# Nanobody variants against ribosomal protein bL12c

The target is large ribosomal subunit protein bL12c from Pentapetalae.

Target sequence: MGLNRYGPAVSGLGSGSSSSGPGAASADTKAAEEKTIFDVKLDKFDAAAKIKVIKEIRSFTDLGLKEAKELVEKAPAVVKKGVTKDEANSIIEKLKAIGATAVLE

Starting nanobody (VHH), numbered sequentially along the chain: EVQLVESGGGLVQPGRSLTLSCAASGFTYPIDAMGWYRQAPGKQRELVAAILDDIIAYADSVKGRFTISRDNAKNSIYLQMNSLRPEDTALYYCAADDDYHPNDIYWGQGTQVTVSS

Backbone model:
């Protein structure tokens, strides 16, 4: 009973495997399954951009200035959890435009 | 009406120091971040230093040589530029935003710094 044939078949996150063909839309396989819920992780940023990154983080979170500063200083760190792929990509593009690198998780 | 007025630019020899000043006036909402940008001929405008509350950011190329400071009573920022190099030659702009319009950056007209023998 493998739980980790997500490239082909199995997952640790939920649904069983059916991946002898296209994975089921609801199947949760590690290698082939398309996630619907993502986190955004701030990876790094140009030192000059620190204040811009802090202000951008505050635009899509409820963090105060001090909390956003601390989060940015901890990078790499997750800055937004539980969003759709489209929302996550929007956040990543905004961060990239101001000199930061962020990734989906 | 919002105004940012820079001063202190000039021609200096390499290795010397220069202090830029910027005074802000006419803001309806509290000023949030302030900073210095520069643009050399043929290059994009780049951030040099910024200050927001007690948070300061510097470009790597100026870290250790330049110091930004802020006087909230005068709505002013300063840039102490030490150990100037020819590569620091640029038009230096003061920039600011406010709490209410965080995506709108207000710019001064710029002050020229030229580092040359």
């Amino acid at each position: 009973m493998g739980l980790n044939r997500y490239g082909p078949a199995v997952s640790g996150l939920g649904s069983g495997s059916s991946s002898s063909g296209p994975g089921a839309a609801s199947a949760d396989t590690k290698a082939a399954e398309e996630k619907t819920i993502f986190d955004v992780k701030l990876d790094k940023f140009d030192a000059a951009a620190k204040i811009k990154v802090i202000k951008e983080i505050r635009s899509f979170t409820d963090l105060g200035l001090k909390e956003a500063k601390e989060l940015v200083e901890k990078a790499p760190a997750v800055v937004k959890k539980g969003v759709t792929k489209d929302e996550a990509n929007s956040i990543i593009e905004k961060l990239k435009a101001i000199g930061a690198t962020a990734v989906l998780e | 009406e919002v105004q940012l007025v820079e001063s202190g630019g000039g021609l200096v020899q390499p290795g010397r120091s220069l202090t830029l000043s910027c005074a802000a006036s006419g803001f309806t909402y509290p000023i949030d971040a302030m900073g210095w940008y520069r643009q050399a001929p043929g290059k994009q405008r780049e951030l040099v230093a910024a200050i927001l509350d007690d948070i300061i950011a510097y470009a790597d190329s100026v870290k250790g040589r330049f110091t930004i400071s802020r006087d909230n009573a005068k709505n002013s920022i300063y840039l102490q530029m030490n150990s100037l190099r020819p590569e620091d030659t640029a038009l230096y702009y003061c920039a600011a935003d406010d709490d209410y319009h965080p995506n709108d950056i207000y710019w001064g007209q710029g002050t020229q710094v030229t580092v040359s023998s």

Every structure and every verdict on binding here is computed, not measured.

## CDR2 and the end of CDR1

The first variant carries I51F in CDR2, where the binder's I51 only grazes a target residue that is also numbered I51. It comes out behind the starting design in the prediction. The model cannot place it on the target with confidence. Since the isoleucine has so little contact to lose, the larger ring may instead disturb the nanobody's own packing.

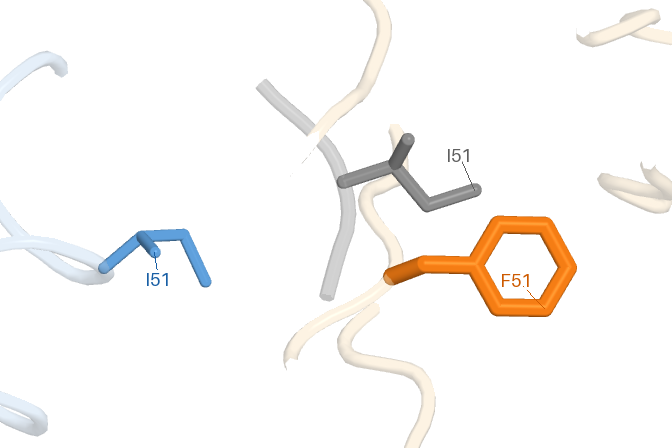
Binder change I51F beside target I51, with the old side chain in gray, the new one in orange and the target in blue. The close-ups each come from a single predicted structure, whose polar contacts are dashed; the description keeps to bonds found in a majority of the models.

A50L alters the preceding binder residue, an alanine that lightly touches target I51. The result is a poorer predicted binder than the parent (the best design so far, here still the start). No reliable pose emerges. Leucine suits a hydrophobic partner chemically, so a shortage of room is the likelier problem.

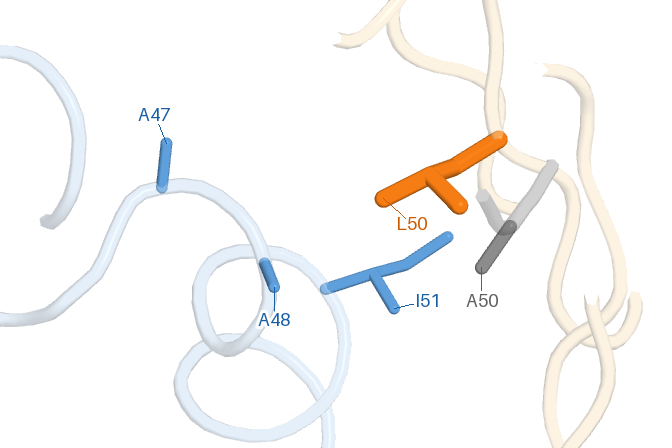
Binder change A50L, with target A47, A48 and I51.

In L52W, tryptophan replaces a CDR2 leucine that rests against target I51, K55 and L65. This variant falls behind the parent in the prediction, and its position on the target is uncertain. Leucine can nestle among two aliphatic side chains and the hydrocarbon stem of a lysine, whereas a broad, rigid indole probably fits that space less well.

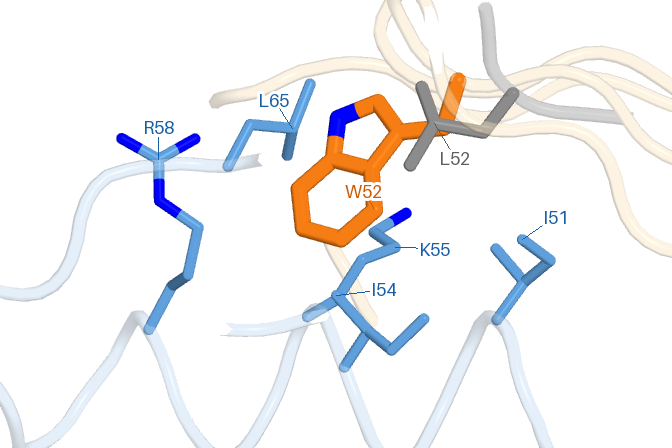
Binder change L52W among target I51, I54, K55, R58 and L65.

In CDR1, A33V adds two methyl groups to an alanine that sits just within reach of target I51 and K55. The valine variant is a poorer predicted binder. It has no dependable pose to inspect, but a side chain that branches so near the backbone could crowd its neighbours.

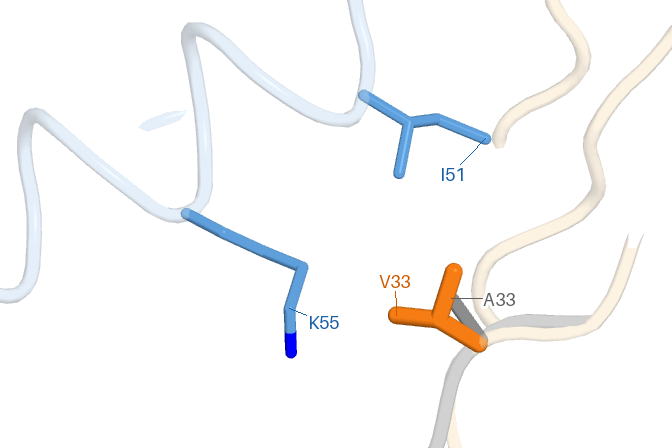
The A33V variant laid onto the parent's pose, with target I51 and K55.

D53E lengthens an acidic CDR2 side chain that lies against target L65. It comes out ahead in the prediction and becomes the new parent. Binder E53 still leans on L65, so the gain involves no new partner. The extra methylene may offer the leucine more nonpolar surface while letting the charged tip reach water.

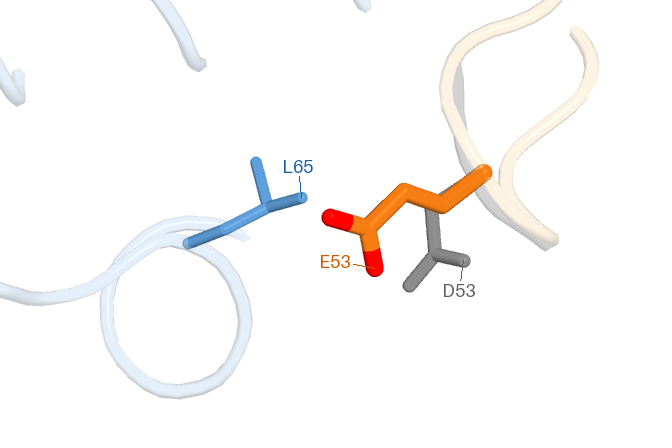
Binder change D53E next to target L65.

## The alanines facing target I51

On the parent carrying E53, A50D puts a charge where the binder's alanine brushes target I51. The prediction places this variant behind, without settling on a bound arrangement. A carboxylate is costly to strip of water beside a hydrophobic residue. Taken with A50L, this suggests that small size matters here, whatever the polarity.

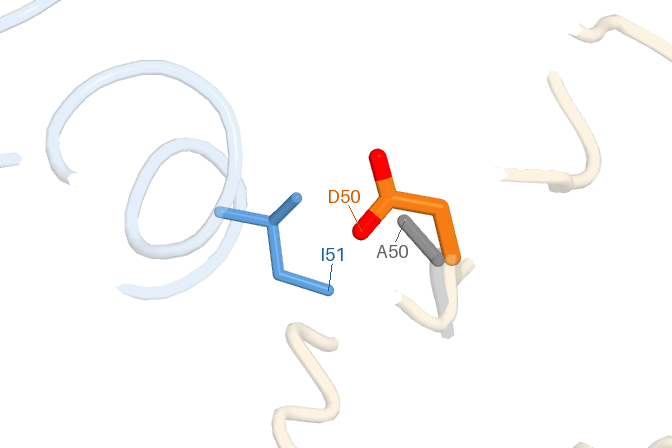
The A50D variant laid onto the parent's pose, with target I51.

A33P introduces proline at the CDR1 alanine that skims target I51 and K55. This is a far poorer predicted binder than the parent, and no trustworthy complex is obtained. Proline restricts the backbone and removes its amide hydrogen, which may distort the stretch where CDR1 runs into the framework strand.

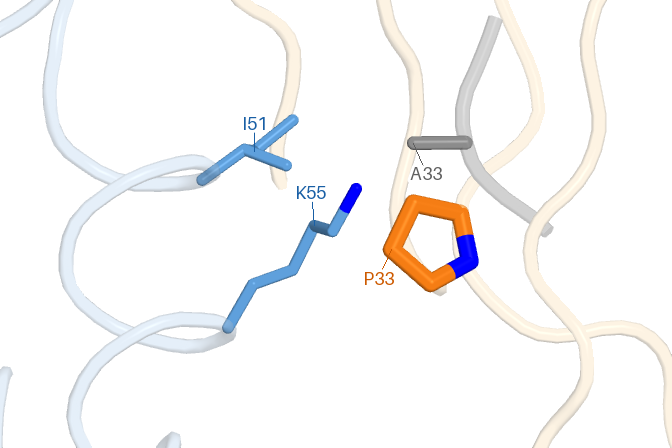
Binder change A33P, with target I51 and K55.

A33D gives the same alanine's place, at the edge of target I51 and K55, to aspartate. The variant comes out far behind in the prediction. An acid near a lysine might seem attractive, but there is no convincing pose to support a salt bridge. Binder D32 and D97 already pair with K55, so a third acid may mostly repel them. All three replacements are consistent with a tight site suited to alanine.

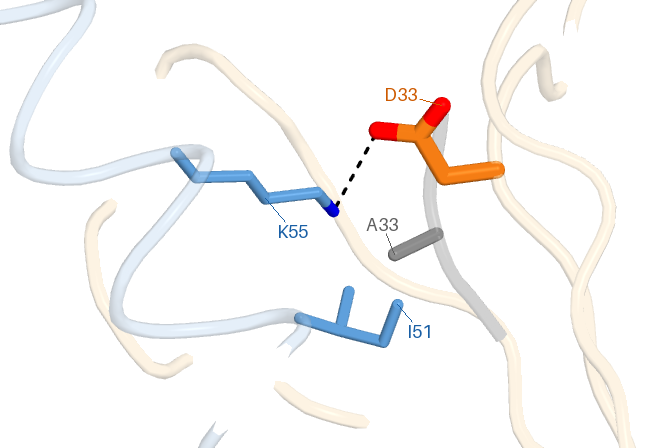
Binder change A33D near target I51 and K55.

A57L enlarges a CDR2 alanine that, in the starting design, sits against target A48 and I51. It yields a poorer predicted binder than the parent. The nanobody docks differently, with its L57 now against target I54 and K69. The leucine probably cannot fit where the alanine lies, and its new contacts belong to a less favorable arrangement overall.

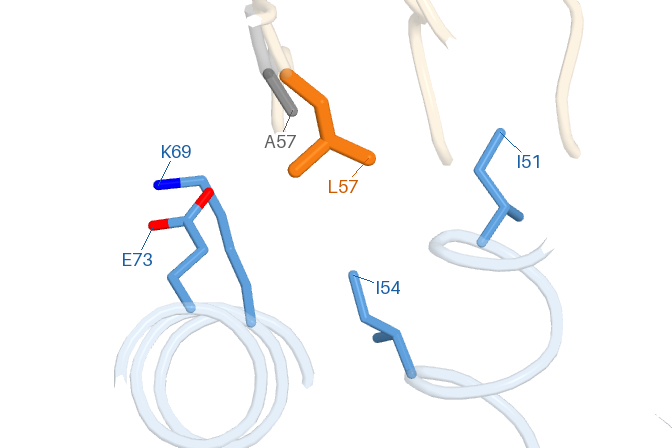
Binder change A57L, with the parent laid onto the new pose and target I51, I54, K69 and E73 drawn.

## The CDR2 hairpin and the CDR1 salt bridge

With I51P, proline takes over from the binder isoleucine that has only glancing contact with target I51. The variant lands far behind the parent in the prediction, and the model finds no secure placement for it. So large an effect at so marginal a contact points to a structural role, with proline perhaps disrupting the strand that leads into the CDR2 turn.

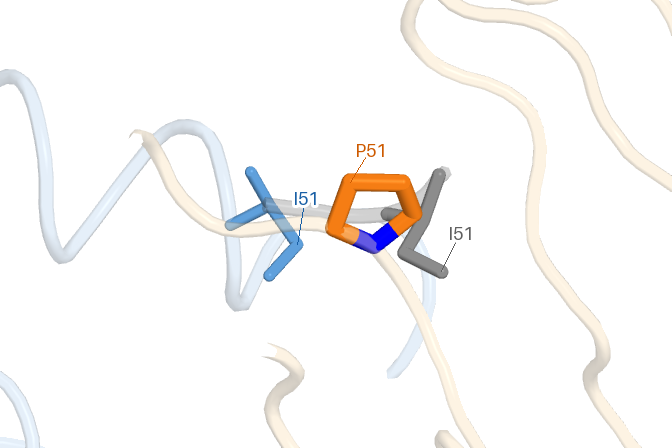
Binder change I51P beside target I51.

L52W is next made on the parent carrying E53, again replacing the leucine that meets target I51, K55 and L65. In this setting it is a far poorer predicted binder. Its pose is once more unresolved. The longer acid next door evidently does not help accommodate tryptophan, and excess bulk remains the likely cause.

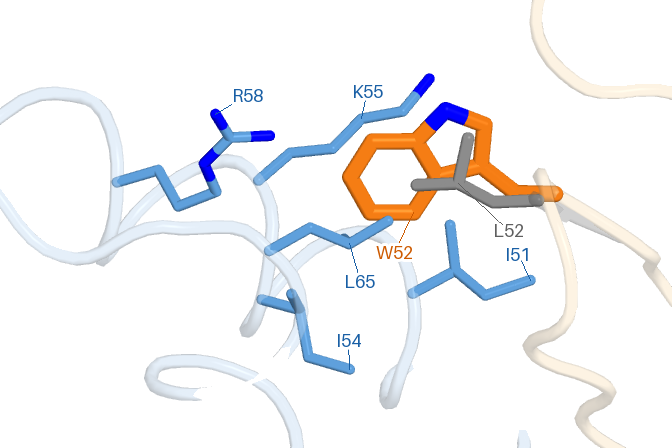
Binder change L52W, shown with target I51, I54, K55, R58 and L65.

Y58F removes the hydroxyl from a CDR2 tyrosine whose backbone forms a hydrogen bond with the backbone of target A48. The variant is a better predicted binder, so the parent now carries D53E+Y58F. Binder F58 keeps the same hydrogen bond, which does not involve the side chain. The contacts therefore do not explain the gain.

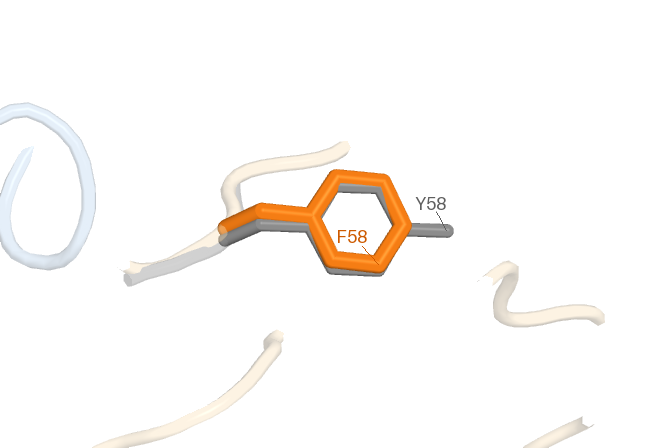
Binder change Y58F, with no target residue close enough to be drawn.

I55A trims a CDR2 isoleucine that nestles among target I51, I54, L65 and K69. In the prediction, it comes out far behind the parent. No well-defined complex remains. A single methyl group presumably cannot cover the hydrophobic patch that isoleucine spans, which would make binder I55 an anchor of the interface.

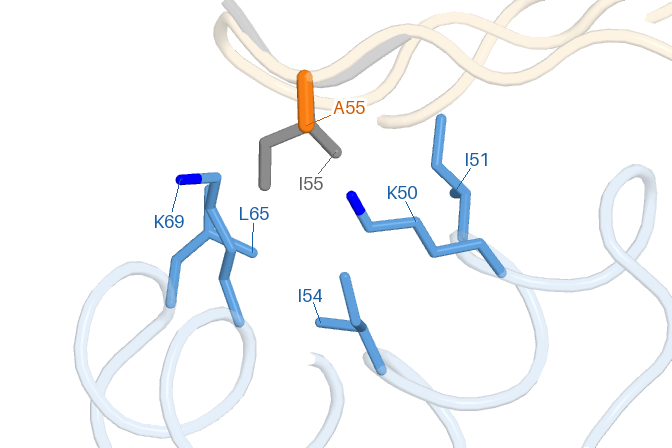
The I55A variant laid onto the parent's pose, with target K50, I51, I54, L65 and K69.

D32P replaces the CDR1 aspartate that forms a salt bridge with target K55. A far poorer predicted binder results, with no reliable docking. Proline both removes the negative charge and constrains the loop. Either could account for the loss, and this variant cannot separate them.

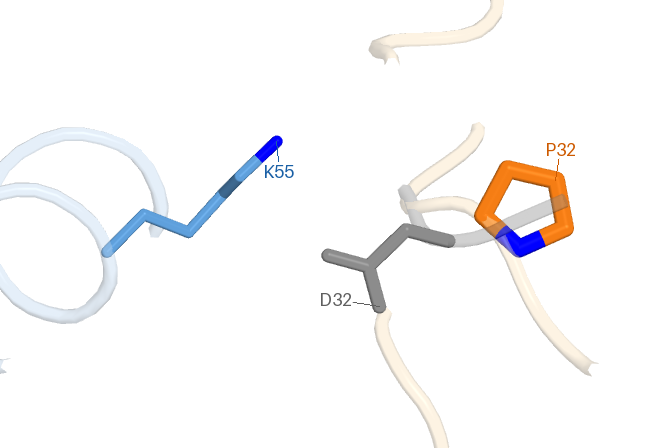
Binder change D32P next to target K55.

L52I swaps the binder leucine lying against target I51, K55 and L65 for its isomer. The prediction puts it far behind the parent and leaves its placement in doubt. Size and hydrophobicity hardly differ, but the branch moves one carbon closer to the backbone. Together with the tryptophan variants, this suggests that the site depends on leucine's particular shape.

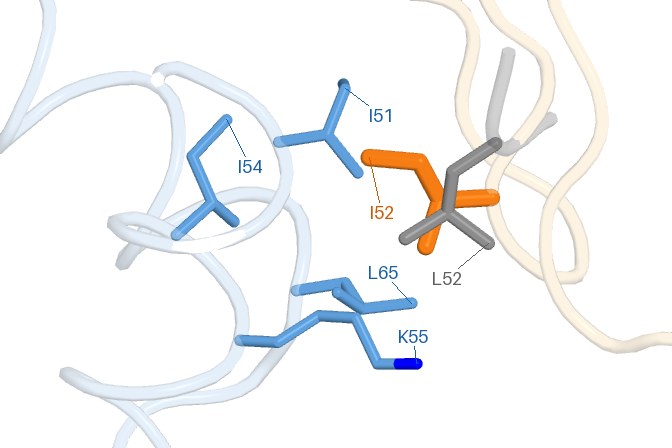
Binder change L52I among target I51, I54, K55 and L65.

## The margins around target A48 and I51

I51F returns on the D53E+Y58F parent, at the binder isoleucine that just reaches target I51. It comes out behind in the prediction. The pose shifts, and binder F51 has no consistent contact with the target. In the framework, binder Y37 gives up a hydrogen bond to target K52 and rests on target A48. Binder L47 leaves target A48 and K52, meeting target K50 and forming a backbone-to-backbone hydrogen bond with target A47. The ring thus seems to act indirectly, by altering how the binding face is presented.

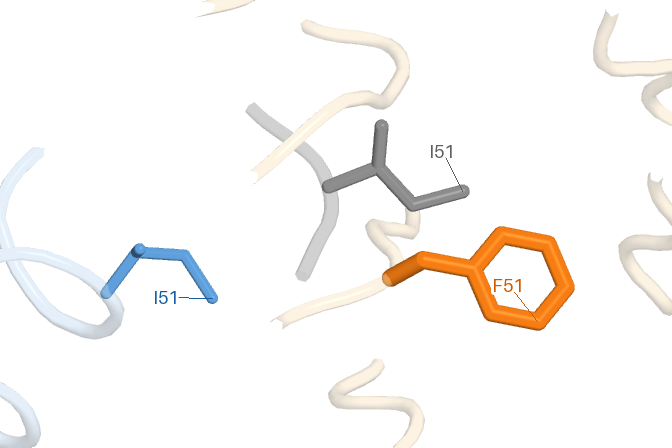
Binder change I51F, shown with target I51.

A59F places an aromatic ring at a CDR2 alanine in faint contact with target A48. This variant is a far poorer predicted binder than the parent, and the model cannot seat it convincingly. The ring may obstruct the close approach needed for the neighbouring backbone hydrogen bond between binder F58 and target A48.

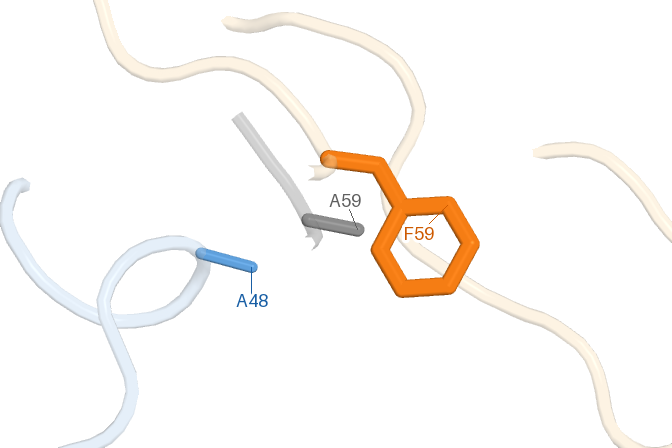
Binder change A59F near target A48.

I56R exchanges a CDR2 isoleucine that grazes target I51 for a long, positively charged side chain. It comes out ahead of the parent in the prediction and is kept. Binder R56 touches target K50 and I51 only lightly, and the hydrogen bond from binder Y37 to target K52 disappears. These contacts offer no clear reason for the gain, though a polar residue may suit this peripheral position better.

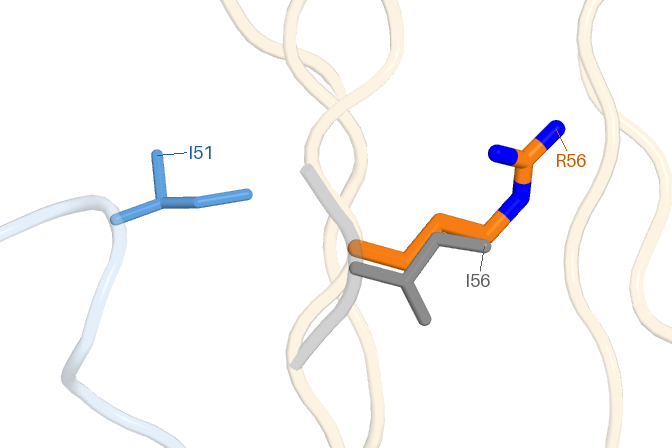
Binder change I56R beside target I51.

## The interface as a whole

The best design of the series carries D53E+I56R+Y58F. It is a far better predicted binder than the start, and its interface is modelled with moderate confidence.

Final sequence: EVQLVESGGGLVQPGRSLTLSCAASGFTYPIDAMGWYRQAPGKQRELVAAILEDIRAFADSVKGRFTISRDNAKNSIYLQMNSLRPEDTALYYCAADDDYHPNDIYWGQGTQVTVSS

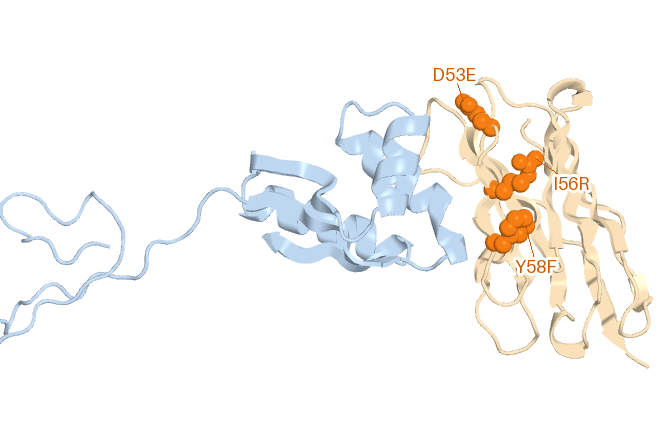
The whole final complex, with the target in pale blue, the binder in pale orange and the side chains from D53E+I56R+Y58F as orange spheres.

The predictions favor a binder that covers the hydrophobic patch of target I51, I54 and L65, on the target's helices, with closely fitting aliphatic side chains. Leucine at binder position 52 and isoleucine at 55 carry this contact, with glutamate preferred to aspartate at 53, beside L65. Acids at binder positions 32 and 97 pair with target K55. Framework L47 lies against target A48 and K52, while the backbone of binder residue 58 hydrogen-bonds to A48. Phenylalanine is favored over tyrosine at 58, and arginine over isoleucine at 56, for reasons the contacts leave open.

Around these contacts, the predictions favor keeping alanine at binder positions 33, 50, 57 and 59 and isoleucine at 51, since light contact need not mean spare room. They disfavor added bulk at those alanines, aspartate at 33 or 50, proline at 32, 33 or 51, a larger or differently branched residue at 52, and cutting 55 back to alanine.